Mutating a nanobody against an ABM domain-containing protein

The target, an ABM domain-containing protein: MTVPVVAIFVSKPGKEETLEQLFRGVIEKTHAEEGCIIYQLNRDSENPRRFVWTEEWESRDLLQKHLQSAHIIHLFSELPKYIETSDVMVLDKLAGGQAK

The starting nanobody: QVQLVESGGGLVQPGGSLRLSCAASGFGSGFFLGYTLGWFRQAPGQGLEAVAAIIGATGTTYYADSVKGRFTISRDNSKNTLYLQMNSLRAEDTAVYYCAASRNILPENIGSVDYWGQGTLVTVSS

Folding the sequences together gives this model.
Amino acid sequence: MTVPVVAIFVSKPGKEETLEQLFRGVIEKTHAEEGCIIYQLNRDSENPRRFVWTEEWESRDLLQKHLQSAHIIHLFSELPKYIETSDVMVLDKLAGGQAK
Amino acid sequence: QVQLVESGGGLVQPGGSLRLSCAASGFGSGFFLGYTLGWFRQAPGQGLEAVAAIIGATGTTYYADSVKGRFTISRDNSKNTLYLQMNSLRAEDTAVYYCAASRNILPENIGSVDYWGQGTLVTVSS
Repeated sequence: MTVPVVAIFVSKPGKEETLEQLFRGVIEKTHAEEGCIIYQLNRDSENPRRFVWTEEWESRDLLQKHLQSAHIIHLFSELPKYIETSDVMVLDKLAGGQAK
Repeated sequence: QVQLVESGGGLVQPGGSLRLSCAASGFGSGFFLGYTLGWFRQAPGQGLEAVAAIIGATGTTYYADSVKGRFTISRDNSKNTLYLQMNSLRAEDTAVYYCAASRNILPENIGSVDYWGQGTLVTVSS
């Protein structure tokens, strides 16, 4: 069963644009990884500082490989400069999925 | 449901070593992948001090200046276990040591800890 992930990051005030560019910098490499099904960067439409990743991975092992990749290790090393909070949720599917 | 249980505390002489373990249970799938894991300590009459932290997914580590070069944090994701190797122990290291887990990757922020262990006492004296 595939693995959904929601990761929430709130930027420090005034760091929204820099944080967005940092996040954008990992998307292409992540899409090229084995097991990446969905890797989507979103922003709360009512709070420009709150960024939300919605992700789906083929397995926990492939998600773990992604999280240990050079581009993600680098990203996480930079995040404390730009974020005030984070919440990374690795989820279990209960119900739903694609429509139709 | 989530439980963190420390072990390995005890009495040790100055200059000695101890290894603390923290066994984790009750986490859902992707154990440790969404958490920063850490060790805090509280000496008699003192507040909580962050000692060391590790981002579970990436292995990135952080240490308090007071323990750099002497303590090493590590984890084994396959065993759901966090470790603190403490070398060159000093009387000042005497404290109750707590294992902690937080979804926040800012390990110095005590107010963001989601789960605490019960603590294990480390006493450094002759």

The target site combines a helical surface, from R60 to P80, with a strand running from E84 to V90. The binder's CDR1 and CDR2 loops face the helices, while CDR3 lies along the strand. Numbering is sequential in each chain, not by an antibody scheme.

All structures and effects on binding are computed, and none has been tested experimentally. Each design mutates the parent, the best binder so far.

1. What does L33R+L106Y do to the starting nanobody? Predicted affinity is much lower. In the parent, CDR1's L33 rests on target Q64 and L67, and CDR3's L106 on target P80 and E84. The mutant cannot be placed reliably, so its contacts are unknown and neither mutation can be singled out.

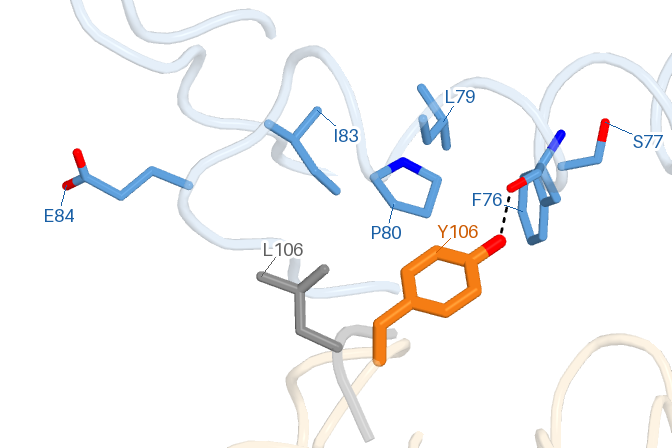
L106Y near target P80, I83 and E84, with the old side chain gray, the new one orange and target residues blue. The close-ups each come from a single predicted structure, whose polar contacts are dashed; the text goes by what most predictions agree on, which may be fewer bonds.

2. How does S29K+L33F+R103H fare? It is strongly disfavored by the calculation. The parent's S29 hydrogen-bonds to target R60, L33 meets the helices, and R103 forms a salt bridge with target D87. Lysine might repel R60 and histidine weaken the bridge, but no dependable complex emerges to show this.

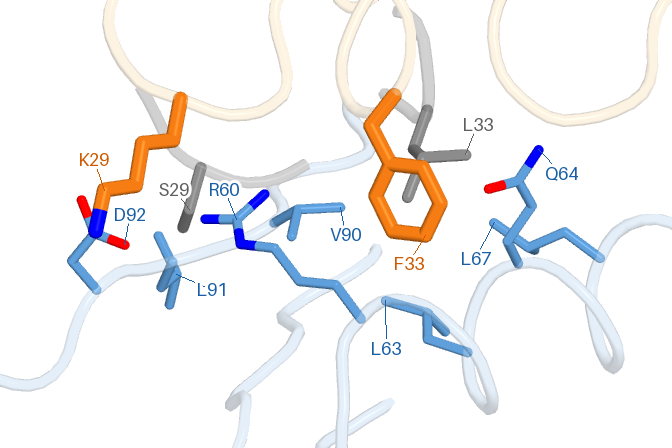
L33F and S29K near target R60, Q64 and L67.

3. What follows from S29D+T58V+N104D? Predicted affinity is much higher, and this becomes the parent. In CDR2, V58 adds target L67 to threonine's contacts with I73 and F76, plausibly because a methyl suits this nonpolar patch better than a hydroxyl. Binder D104 keeps the hydrogen bond to target S86, adds one to its backbone and lies against T85, while binder R103 now pairs backbones with target V88. Binder D29 loses serine's bond to target R60. The credit cannot be divided here.

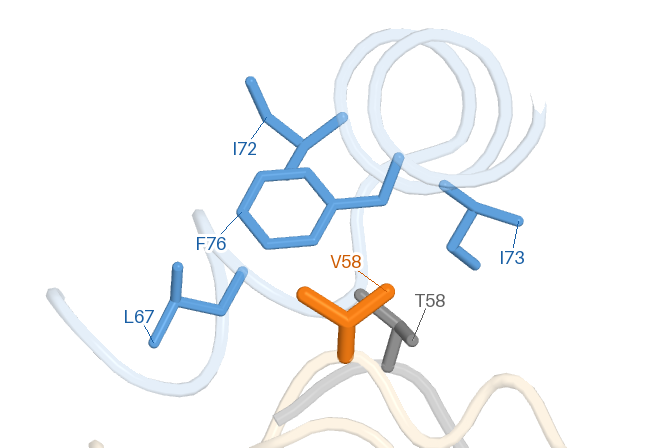
T58V beside target L67, I73 and F76.

4. How does V113I+D114R compare? The predicted effect is positive, and both mutations are carried forward. Neither CDR3 position has a lasting contact with the target before or after, so contacts do not explain the gain.

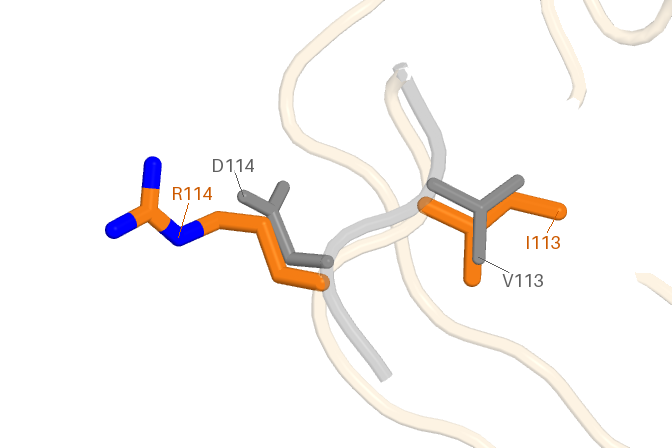
V113I and D114R, with no target residue near enough to draw.

5. What happens with R103V+L106I? The pair is computed to be very unfavorable. Binder V103 keeps the backbone bond to target V88 and contact with D87, but loses arginine's packing against V88 and M89. Binder I106 retains target P80 and I83 but loses E84. These beta-branched side chains may cover the strand less well.

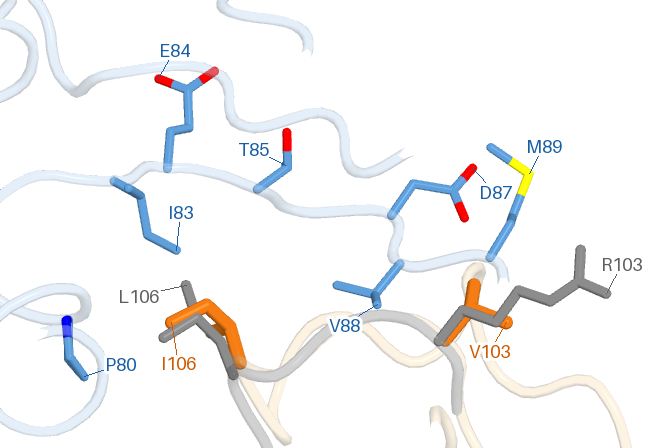
L106I and R103V with target P80, E84, D87 and M89.

6. What is the effect of S102T+D104N+R114Q? Predicted affinity drops sharply. Binder positions 102 and 114 stay off the interface. Binder N104 still hydrogen-bonds to target S86, but gives up the bond to its backbone and the packing on T85 and S86. That loss is a plausible cause, though it is not isolated.

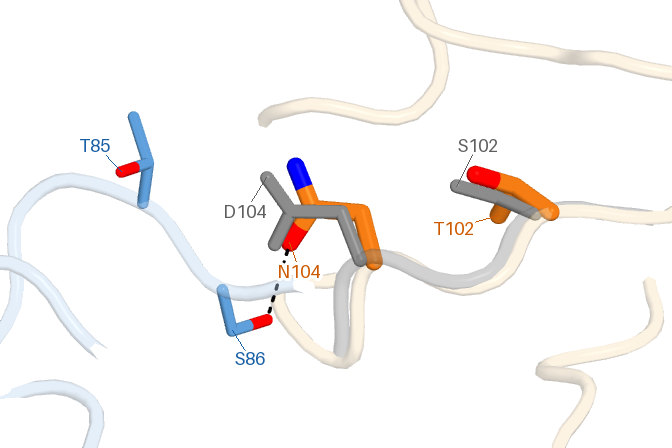
D104N and S102T with target T85 and S86.

7. Where does A57F+L106W+N109Y lead? The calculation disfavors it heavily. In the parent, A57 sits against target L67, L106 covers target P80, I83 and E84, and N109 hydrogen-bonds to the E84 backbone. Aromatic rings may be too bulky here, but without a trustworthy model of the complex this is conjecture.

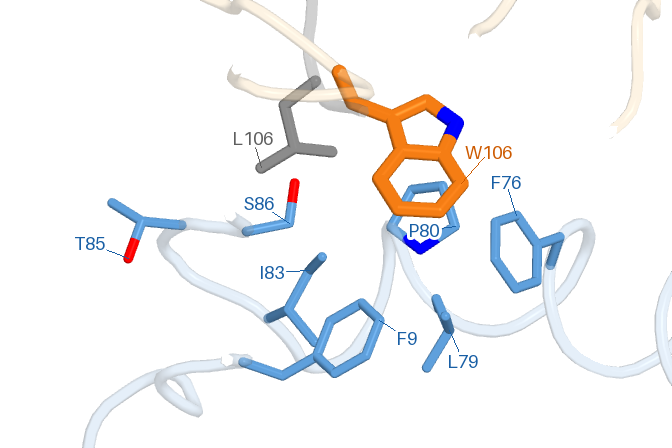
L106W near target F76, L79, P80 and I83.

8. What comes of L33I+I55Y? The predicted effect is negative. Binder I33 keeps target R60 and V90 but loses leucine's contacts with L63, Q64 and L67. In CDR2, Y55 loses isoleucine's contact with target F76. Reduced packing on the helices probably accounts for the result.

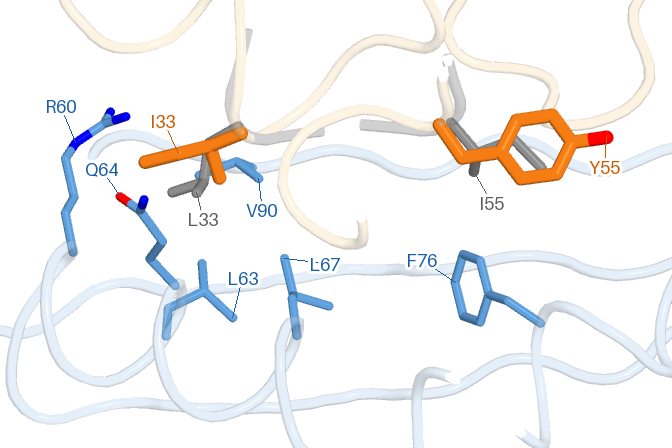
L33I and I55Y with target R60, L67, F76 and V90.

9. How does L33D+G34W turn out? Predicted affinity is about the same, and the parent stays. Binder D33 leaves target R60, L63, Q64, L67 and V90, and W34 takes over that very patch, where glycine only grazed V88 and V90. Tryptophan seems to compensate for the missing leucine. Binder D29 and A57 also gain hydrogen bonds, while I55 loses target F76.

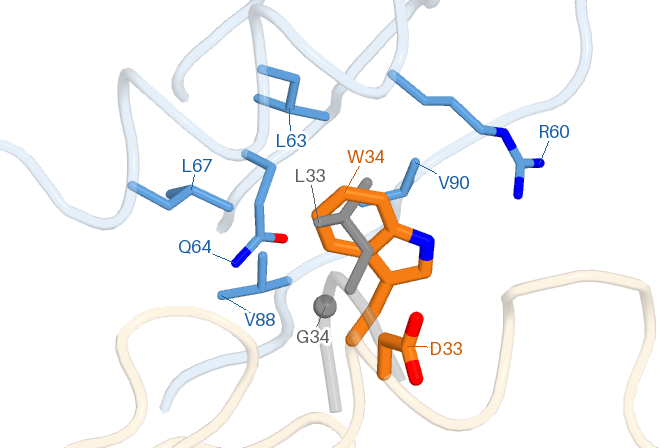
G34W and L33D with target R60, L63, Q64, L67 and V90.

10. What does T60L+P107F bring? It is favored by the calculation and becomes the parent. Binder T60 has no stable contact, whereas L60 lies against target I73, F76 and S77. Binder position 107 stays out of contact either way. Wider nonpolar coverage by CDR2 is the likelier explanation, although the mutations are only tested together.

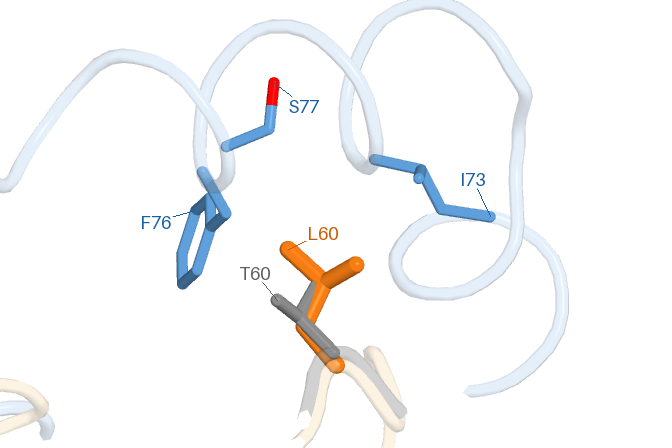
T60L beside target I73, F76 and S77.

11. What about F32W+L33V+D104E? The design is far less likely to bind, by the model. Binder W32 loses phenylalanine's contact with target Q64, and position 33 shifts from target R60 and Q64 to L67 and V90. Binder E104 only brushes the strand, without aspartate's bonds to target S86, and R103 trades its backbone pairing with target V88 for another hydrogen bond. Glutamate may be too long, though the CDR1 mutations could also contribute.

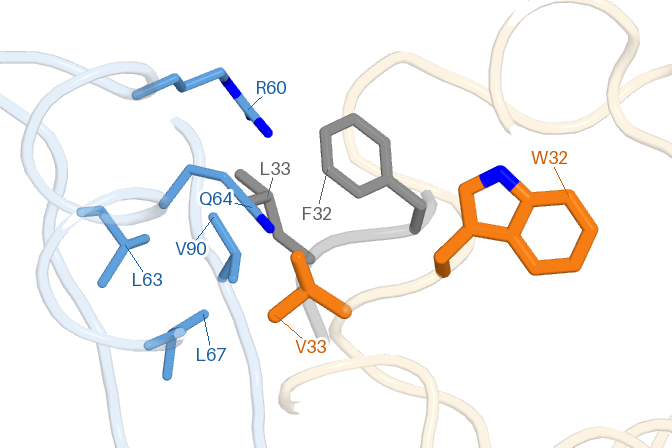
L33V and F32W near target R60, Q64, L67 and V90.

12. How is binding affected by D29L+G30S? The predicted effect is neutral, so the parent is kept. Binder D29 and G30 merely skim target R60; afterward S30 does the same and L29 makes no lasting contact. This part of CDR1 appears to contribute little.

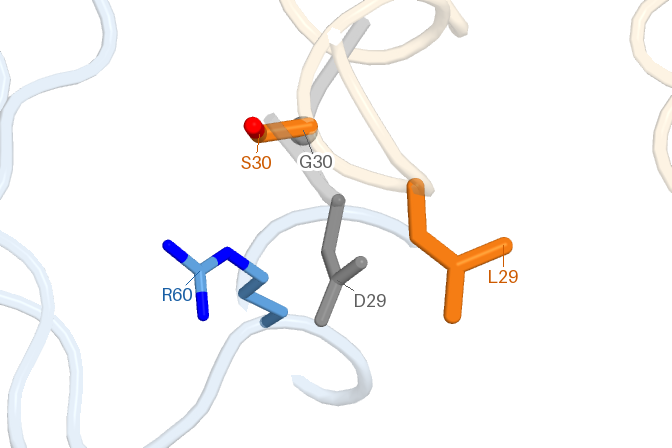
G30S and D29L near target R60.

13. What results from G34W+V58W? Predicted affinity is lower. Binder W34 gains target R60, L63, L67 and V90, but L33 loses R60. Binder W58 gives up valine's hold on target L67, I73 and F76 and hardly reaches Q68, while I55 again loses F76. Since G34W is tolerated in design 9, V58W is the stronger suspect, although W34 now has L33 as its neighbor.

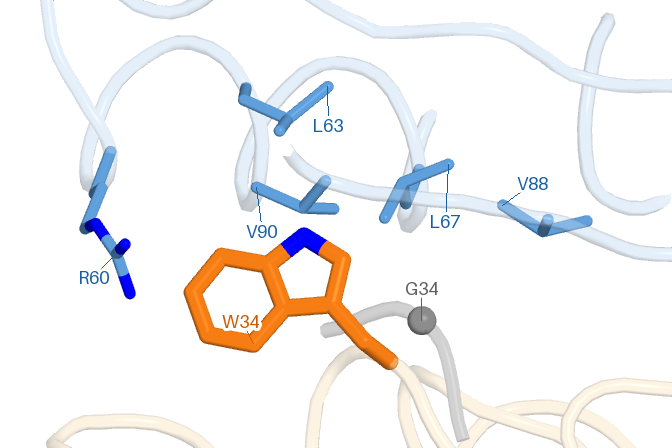
G34W among target R60, L63, L67 and V90.

14. How does F32Y+G34A perform? The calculation shows no clear preference, and the parent stands. Binder Y32 loosens phenylalanine's contact with target Q64, while A34 settles against target V88 and V90, which glycine scarcely reaches. These small changes may cancel, or neither may matter much.

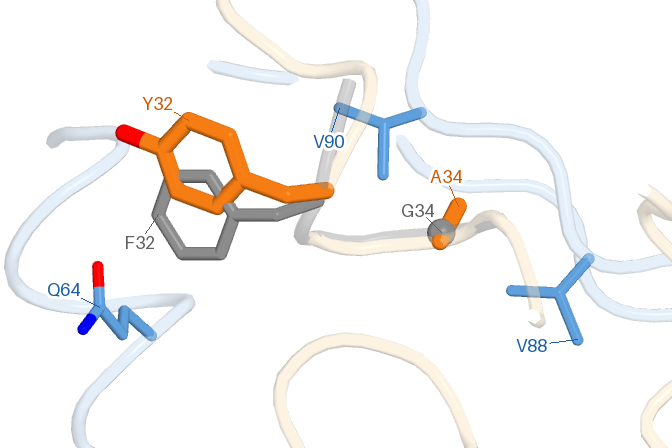
G34A and F32Y with target Q64, V88 and V90.

15. What does A57R+N109H do? It is computed to be unfavorable. Binder R57 keeps alanine's contacts with target L67 and Q68 and adds packing and a hydrogen bond at Q64. Binder H109 loses asparagine's bond to the target E84 backbone, which may outweigh those additions.

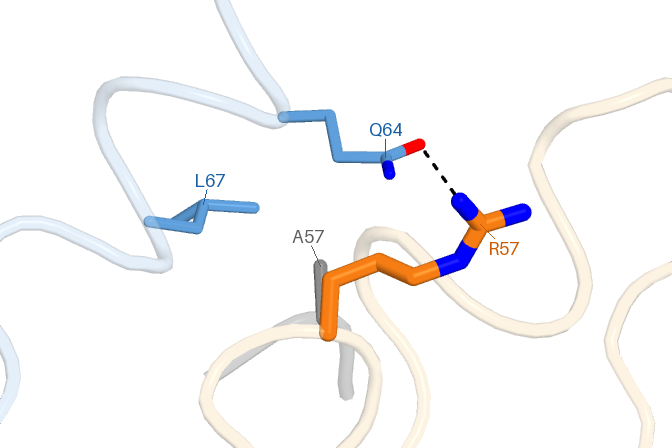
A57R beside target Q64 and L67.

16. How does A57I+D104N fare? It is less likely to bind, by the model. Binder I57 touches target Q64, L67 and Q68 but lacks alanine's backbone hydrogen bond to Q68. This time binder N104 keeps aspartate's contacts and adds a bond to target T85, yet binder N109 loses its bond to target E84. The lost hydrogen bonds may matter more than the new contacts.

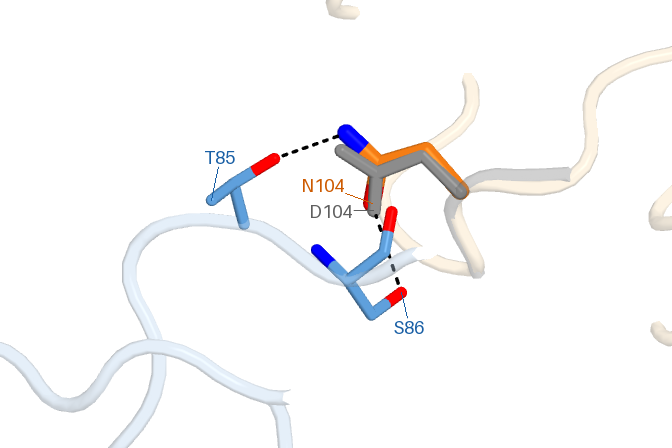
D104N beside target T85 and S86.

The best overall is design 10, which carries S29D+T58V+T60L+N104D+P107F+V113I+D114R. Its interface is modeled with confidence, and its predicted affinity is much higher than the starting nanobody's.

Its sequence: QVQLVESGGGLVQPGGSLRLSCAASGFGDGFFLGYTLGWFRQAPGQGLEAVAAIIGAVGLTYYADSVKGRFTISRDNSKNTLYLQMNSLRAEDTAVYYCAASRDILFENIGSIRYWGQGTLVTVSS

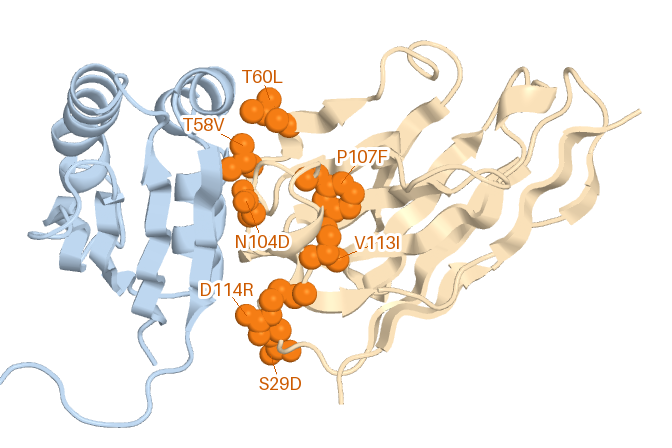
The final complex, with the target pale blue, the binder pale orange and side chains that differ from the start as orange spheres.

On the target's helices, the predictions favor medium-sized aliphatic side chains: binder I55, V58 and L60 together cover target L67, I73 and F76. Binder A57 adds a backbone bond to target Q68. Near target R60 and Q64, the predictions favor a hydrophobic CDR1 residue, either L33 or, apparently, W34 in its place.

Along the target's strand, they favor hydrogen bonds flanked by packing. Binder D104 bonds to target S86, N109 to the target E84 backbone, and the long R103 pairs backbones with target V88 while reaching M89. Binder I105 and L106 supply aliphatic contact around target L79, P80 and I83.

The calculation disfavors designs that put aromatic rings at binder positions 55, 57, 58 or 106, shorten R103, or replace D104 or N109. Each of these mutations comes with others, so the warnings apply most firmly to the combinations tested.